# Fitting a nanobody to a helical site on a dehydratase

The site on 4a-hydroxytetrahydrobiopterin dehydratase from Trebonia sp. posed a mixed chemical problem. Nonpolar and aromatic side chains lay along a helix, beside a cluster of positive and negative charges, so a binder had to cover an oily surface while accommodating both kinds of charge.

Target sequence: MDKLTSQQVTAELGTTPGWDVADGQLTRTVTRKDFRDALLYVNAIGYLAEQANHHPDIAITSWNKVTLHLVTHSAGGLTAKDFALARQISELG

Starting nanobody: QVQLQESGGGLVQAGGSLRLSCAASGSSIRGLYTGWYRQAPGKQREFVAISDDEYAVYAGSVKGRFTISRDNAKNTVYLQMNSLEPEDTAVYYCNVQRGGNEYWGQGTQVTVSA

Predicted complex (target, then binder):
């Protein structure tokens, strides 16, 4: 999987609502209803990550906020696989 | 040890509905995460839904059409599938997480004809 150029990242981000790029990583923070809902949401993300064989950094902060970071370390930056997983996560309901 | 047996699969026309059941034995499902997954021929198993006793999270492809639920007294997990599409054709597996382990059923076939 090839590292995307800055132009390609901008284009991909345009079709990946709710996500931003910070420090070369794709990031999102989602507020859940409470801590139990945040844990359940993280569990669903875990399943998507395992299916994709691609794993975000996942943190729960402030009891109900889930922060996600995606990057492809082996490529040294963002790839299409980061955006594909990000879109699947955005579609969770 | 948790044993799971799915049932309720079958052939249905597009637009139709099915209700899948997953009977658990060996341990109560109360307080546990339970879920549904599916695998179409030639594809990887994909996430459908996960729930606990109060909340549920759905994959984008099924939200609004599928509902996961449970009856703790019957130790059974359900998946109500409405507005079925041919793309929902798959073997459906239920899953329970307990004590750091995952337990899976053998699956039930759902076939949605155009």
């Amino acid at each position: 999987m090839d590292k995307l150029t800055s132009q390609q990242v901008t284009a991909e981000l345009g079709t990946t609502p709710g996500w931003d790029v910070a420090d070369g990583q794709l990031t999102r923070t989602v507020t859940r209803k409470d801590f139990r809902d945040a844990l359940l949401y993280v569990n669903a993300i875990g399943y998507l990550a395992e299916q994709a064989n691609h794993h975000p950094d996942i943190a729960i902060t402030s009891w109900n906020k889930v922060t996600l970071h995606l990057v492809t370390h082996s490529a040294g930056g963002l790839t299409a696989k980061d955006f594909a997983l990000a879109r699947q996560i955005s579609e969770l309901g | 040890q948790v044993q799971l047996q799915e049932s309720g699969g079958g052939l249905v026309q597009a637009g139709g509905s099915l209700r899948l059941s997953c009977a658990a034995s060996g341990s109560s499902i109360r307080g546990l995460y339970t879920g549904w997954y599916r695998q179409a021929p030639g594809k990887q198993r994909e996430f459908v839904a996960i729930s606990d006793d109060e909340y549920a999270v759905y994959a984008g492809s099924v939200k609004g059409r599928f509902t996961i639920s449970r009856d703790n007294a019957k130790n059974t997990v359900y998946l109500q599938m409405n507005s079925l599409e041919p793309e929902d054709t798959a073997v459906y597996y239920c899953n329970v997480q307990r004590g750091g382990n995952e337990y899976w059923g053998q699956g039930t076939q759902v076939t949605v004809s155009a």

Every structure and binding outcome described here was computed, and none came from experiment. Residues are numbered sequentially along each chain, without an antibody numbering scheme, and all mutations belong to the binder.

Initially, binder Y33, F47, I50 and V57 covered the target helix around L40 and A44, while CDR2 residues 52, 54 and 55 faced the target's charged K33, D34, R36 and D37. Each variant was built from the running best and compared with it.

## 1. E54L

Modelling E54L suggested better binding. The glutamate had formed a salt bridge with target R36 but also lay near the negative target D34. Leucine still packed against R36, and relief of the repulsion may have outweighed the lost bridge. This variant became the running best.

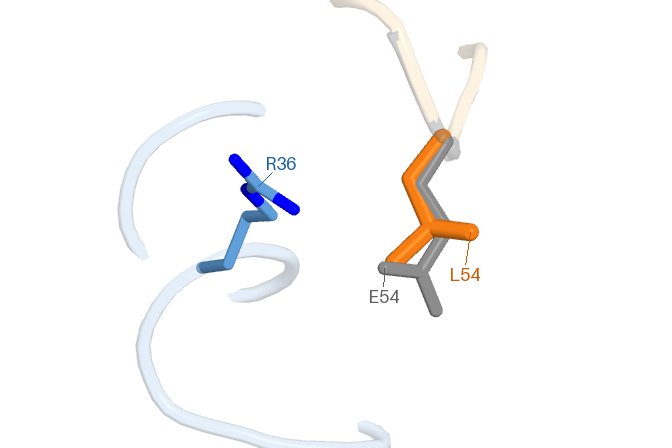
E54L beside target R36, with the old side chain in gray, the new one in orange and target residues in blue. In every panel, a dashed line is a polar contact in that particular model; the text follows the consensus of the predictions, so the two can differ.

## 2. Y33I and Y55D

Y33I with Y55D was flagged for a large predicted loss of affinity. In CDR1, isoleucine retained the tyrosine's contacts with target L40 and N43. At position 55, aspartate replaced broad packing and a hydrogen bond to target D34 with a salt bridge to target K33, at the price of lying near the acidic D34 and D37. Either mutation could have been responsible, and neither was kept.

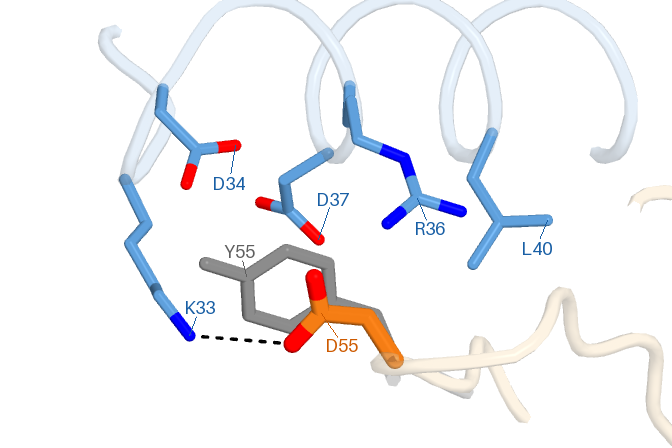
Y55D among target K33, D34, R36, D37 and L40.

## 3. L54E, Y55D and V57L

When introduced together, L54E, Y55D and V57L impaired predicted binding. The restored glutamate only grazed target R36, while binder D55 paired with target K33 but remained near D37. The longer binder L57 reached target Y41 and G93 and left L92. The new contacts apparently did not repay the lost packing, and the running best stood.

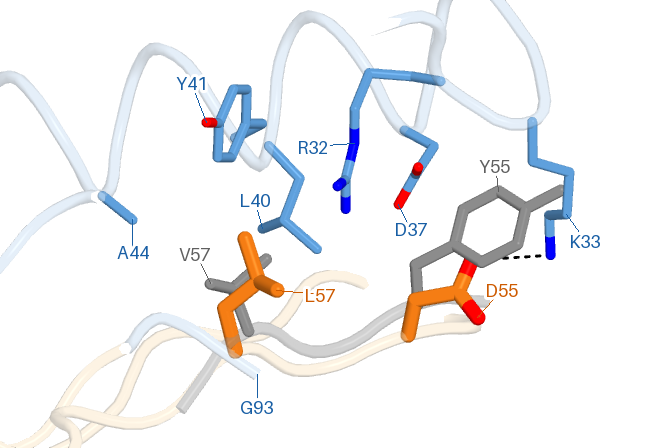
V57L and Y55D near target K33, D37, L40, Y41, A44 and G93.

## 4. Y58F

The calculation for Y58F suggested essentially unchanged binding. This CDR2 residue met target G93 through a hydrogen bond between backbones, which needed no hydroxyl and survived. Binder Q97 lost its bond to target N43 without evident cost. The mutation was not adopted.

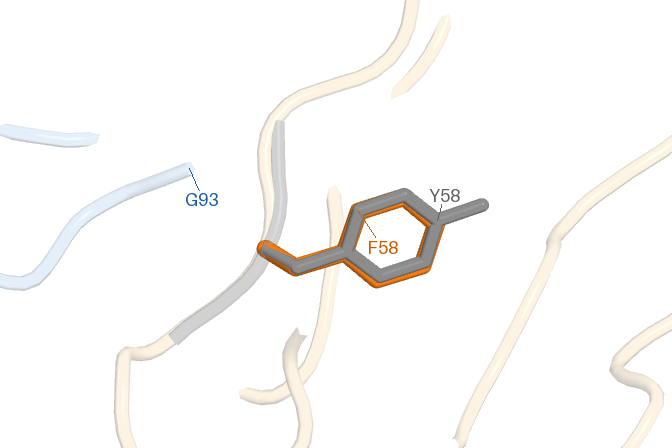
Y58F beside target G93.

## 5. T34V and V57L

T34V with V57L pointed to a loss of predicted affinity. Binder position 34 had no stable target contact with either side chain, so any effect there was probably indirect. Leucine at 57 gained target Y41 and G93 but gave up A44 and L92. Both mutations were discarded.

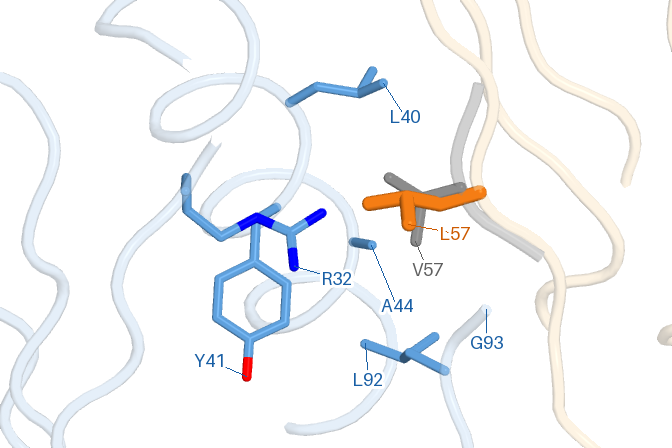
V57L near target L40, Y41, A44, L92 and G93.

## 6. D52N

Introducing D52N severely impaired predicted binding, and the complex could no longer be modelled with confidence. The aspartate had packed against target R36 and formed a salt bridge with it. Because asparagine is similar in size but neutral, the negative charge was probably essential. D52 stayed.

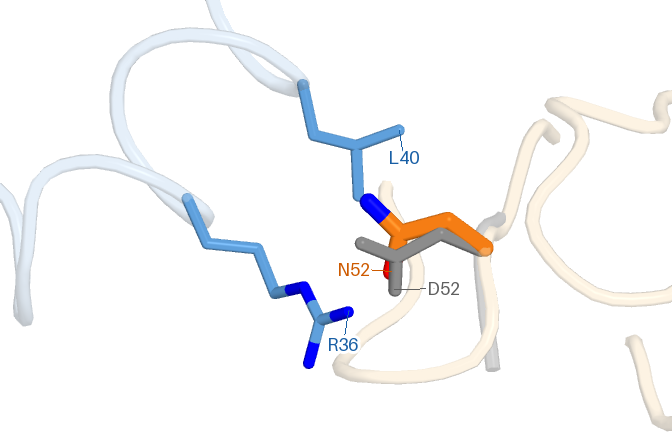
D52N near target R36 and L40, with the variant laid onto the earlier design's pose.

## 7. D52E, Y55N and V57I

Modelling D52E, Y55N and V57I suggested poorer binding. Glutamate preserved the bridge to target R36, and isoleucine added target Y41 to the valine's contacts. Asparagine, however, only brushed the charged patch that tyrosine had covered, and binder L54 lost its packing on R36. Thinner coverage there may have contributed, and the set was dropped.

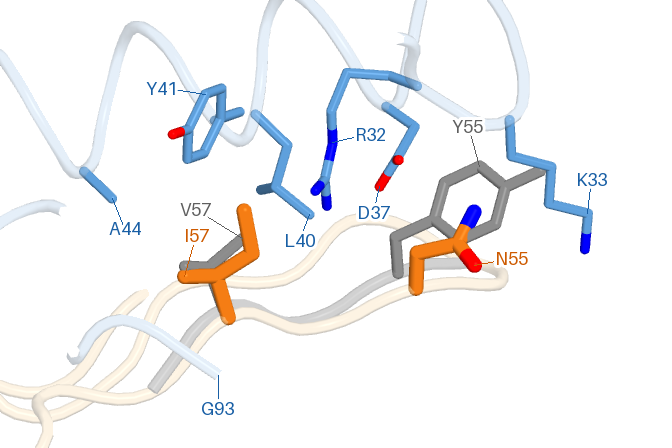
V57I and Y55N near target K33, D37, L40, Y41, A44 and G93.

## 8. L54E, Y58F and A59V

L54E, Y58F and A59V together were flagged for a predicted gain in affinity. Binder E54 recovered both its bridge to target R36 and its unfavorable proximity to D34, while F58 kept the backbone bond to target G93. Valine at 59 lightly touched target L48 as well as the alanine's neighbors, E91 and L92.

Since E54 merely restored the starting residue and Y58F alone had been neutral, A59V was a plausible contributor, although it was never isolated. All three were carried into the new running best.

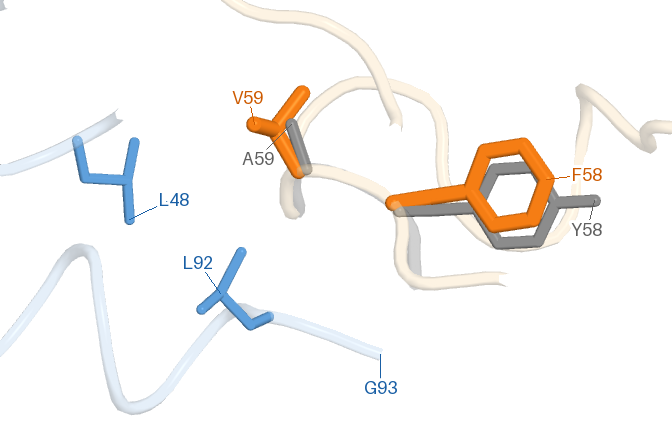
Y58F and A59V near target L48, L92 and G93.

## 9. Y33F, V59R and Q97I

Combined in this binder, Y33F, V59R and Q97I sharply weakened predicted binding. Phenylalanine kept the tyrosine's packing and added target L39, while arginine made only glancing contacts. In CDR3, isoleucine could not replace the glutamine's hydrogen bond to target Y47, and binder E54 also lost its salt bridge. These polar losses offered a possible explanation, and the variant was set aside.

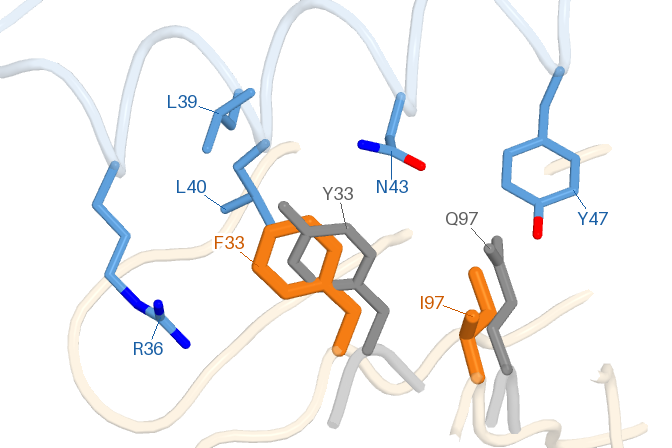
Y33F and Q97I near target R36, L39, L40, N43 and Y47.

## 10. Y55D and V57L

The calculation for Y55D with V57L suggested better binding. Binder D55 exchanged the tyrosine's packing and hydrogen bond for salt bridges to both target K33 and R36, although it remained near D37. Binder L57 held target L40 and A44 and traded L92 for Y41 and G93. Binder E54 also moved clear of target D34.

This sequence differed from variant 3 only by F58 and V59. Those residues may have positioned the loop so that the aspartate could reach two positive partners. The variant became the running best.

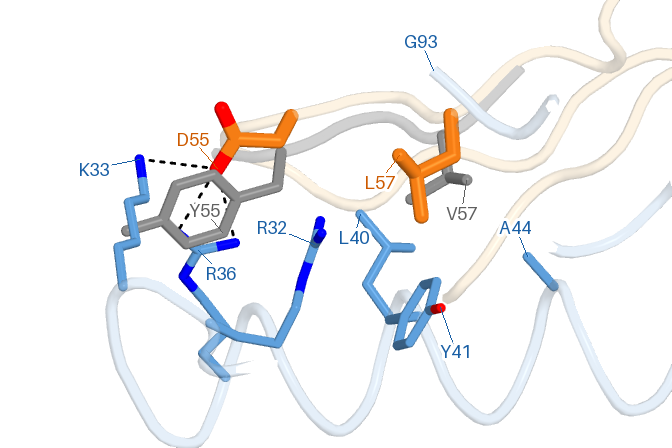
V57L and Y55D near target K33, R36, L40, Y41, A44 and G93.

## 11. I50L and S51V

I50L with S51V registered as roughly neutral for predicted affinity. Leucine covered the same target residues as isoleucine, L40, N43, A44 and Y47, and binder position 51 remained at the fringe of L40. Binder Q97 lost its hydrogen bond without apparent penalty. Neither mutation was retained.

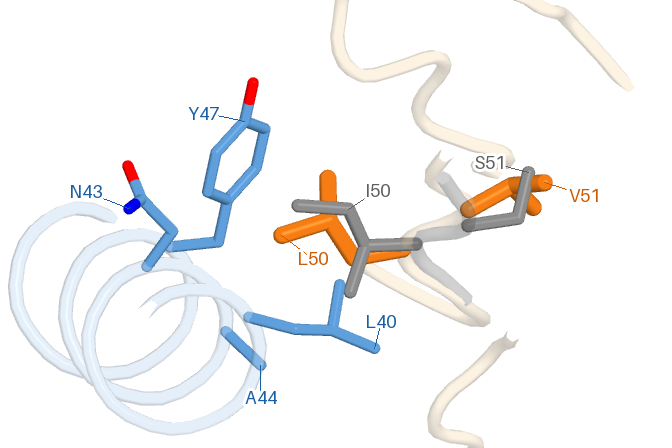
I50L and S51V against target L40, N43, A44 and Y47.

## 12. I50E and D52F

When introduced together, I50E and D52F greatly impaired predicted binding and left no reliable model of the complex. The first put a charge where isoleucine had covered a largely nonpolar surface, and the second removed a partner of target R36. Either could plausibly have disrupted the interface, and both were discarded.

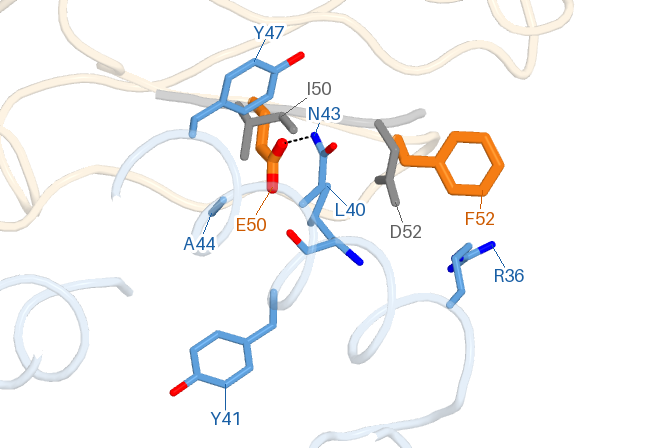
I50E and D52F near target R36, L40, N43, A44 and Y47.

## 13. L57I

Modelling L57I suggested little change in binding. Both isomers packed against target L40, Y41 and A44, with isoleucine touching L92 in place of G93. This patch seemed to accept either branching pattern, and leucine stayed.

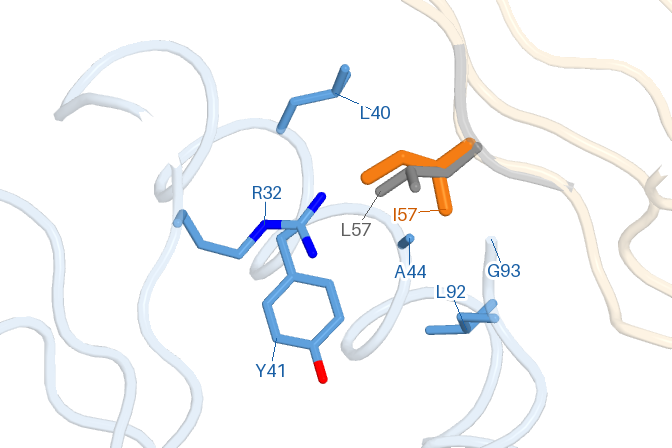
L57I near target L40, Y41, A44, L92 and G93.

## 14. A56K, F58Y and N95H

A56K, F58Y and N95H were flagged for a large predicted loss of affinity, with no dependable binding arrangement. Binder A56 had lightly touched target L40 and G93, and binder N95 had grazed target Y47. Tyrosine had been tolerated at 58 before, so crowding by lysine or histidine was the likelier cause. None was kept.

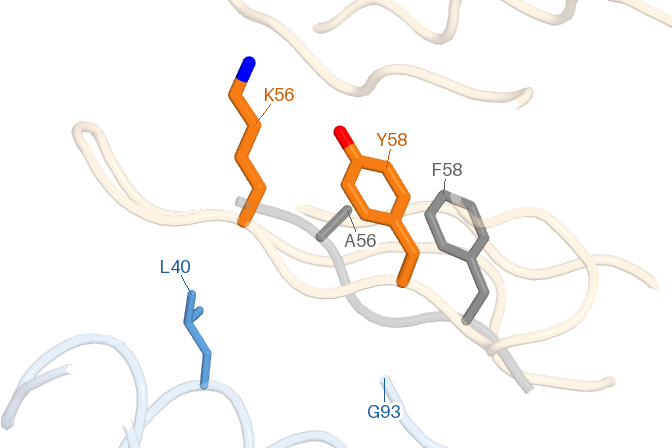
F58Y and A56K near target L40 and G93.

## 15. D52E

Introduced alone, D52E impaired predicted binding. Glutamate kept the salt bridge to target R36 and the packing on L40, so lost contacts did not explain the result. Its extra methylene may have made the geometry less favorable, and aspartate was retained.

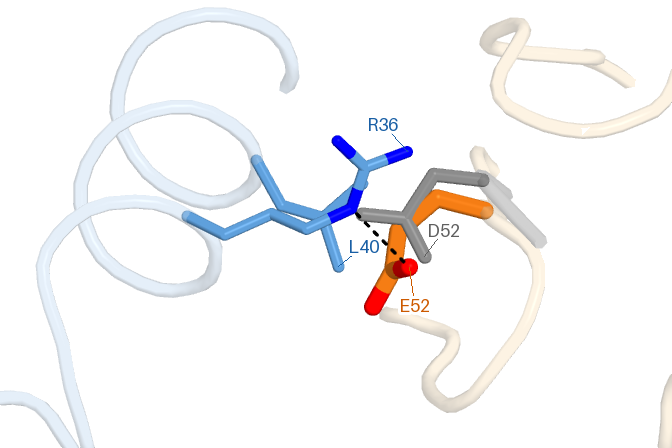
D52E beside target R36 and L40.

## 16. D55P

The calculation for D55P suggested much poorer binding. Proline forfeited the bridges to target K33 and R36 and merely brushed L40, while binder D52 lost its own packing on L40. The rigid ring may also have distorted CDR2. The running best stood.

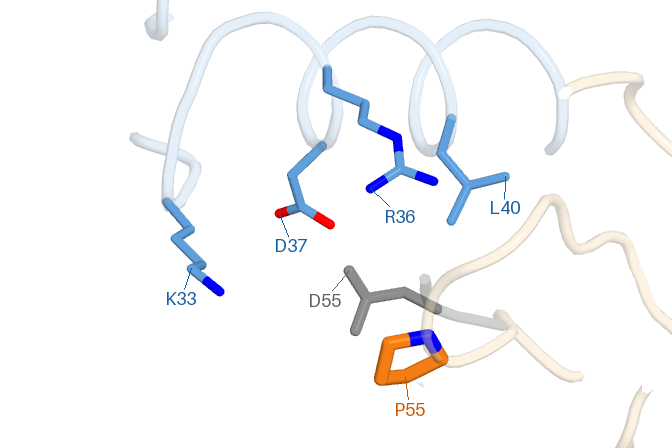
D55P near target K33, R36, D37 and L40.

## 17. Q97N

Q97N appeared about neutral for predicted affinity. The shorter amide still formed a hydrogen bond with target Y47, and the loss of the glutamine's packing there seemed to matter little. It was not adopted.

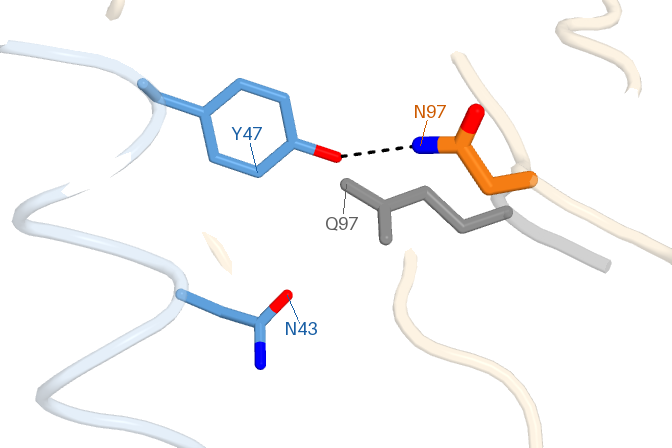
Q97N near target N43 and Y47.

## 18. E102Y

When introduced into CDR3, E102Y strongly impaired predicted binding. Both side chains only skimmed target Y47, so local contacts explained little. Elsewhere, binder F47 lost its packing on target L48 and ceded its backbone bond with target Q51 to binder R45, while binder I50 left target A44. This hinted at a shift of the whole nanobody, and glutamate stayed.

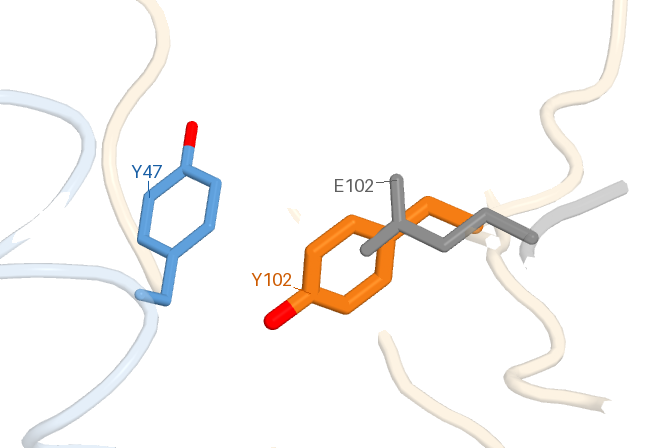
E102Y beside target Y47.

## The resulting design

Variant 10 was the best overall. It differed from the start by Y55D, V57L, Y58F and A59V, had a confidently modelled interface, and was predicted to bind far better.

Final nanobody: QVQLQESGGGLVQAGGSLRLSCAASGSSIRGLYTGWYRQAPGKQREFVAISDDEDALFVGSVKGRFTISRDNAKNTVYLQMNSLEPEDTAVYYCNVQRGGNEYWGQGTQVTVSA

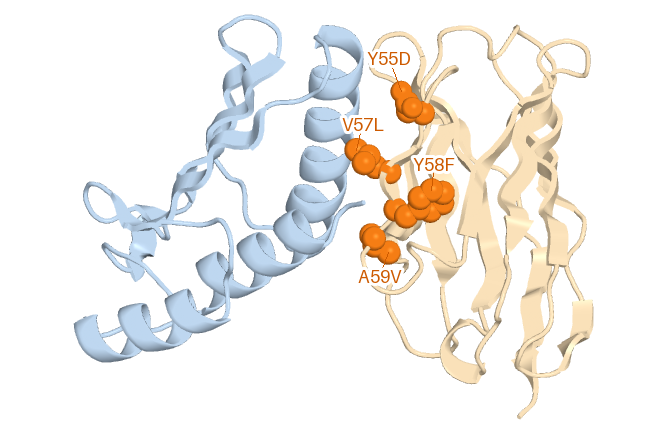
The final complex, with the target in pale blue, the binder in pale orange and side chains that differ from the start as orange spheres.

## What the target asked of a binder

At the charged end of the site, the predictions favored aspartate at binder position 52, facing target R36, over either asparagine or glutamate. A second aspartate at 55 was favored in company with L57, F58 and V59, where it reached both target K33 and R36. Nearby target D34 and D37 made the placement of acids delicate.

Along the target helix from L40 to L48, the predictions favored nonpolar cover, with leucine or isoleucine at binder positions 50 and 57, alongside the retained aromatics Y33, Y37 and F47. An amide at binder 97 suited target Y47, while the backbone of binder 58 and the side chain of K63 held the target's C-terminal end.

The predictions argued against removing the charge at 52, placing proline at 55 or putting tyrosine at 102. Charge at 50 and added bulk at 56 or 95 were also suspect, although these were tried only in combination.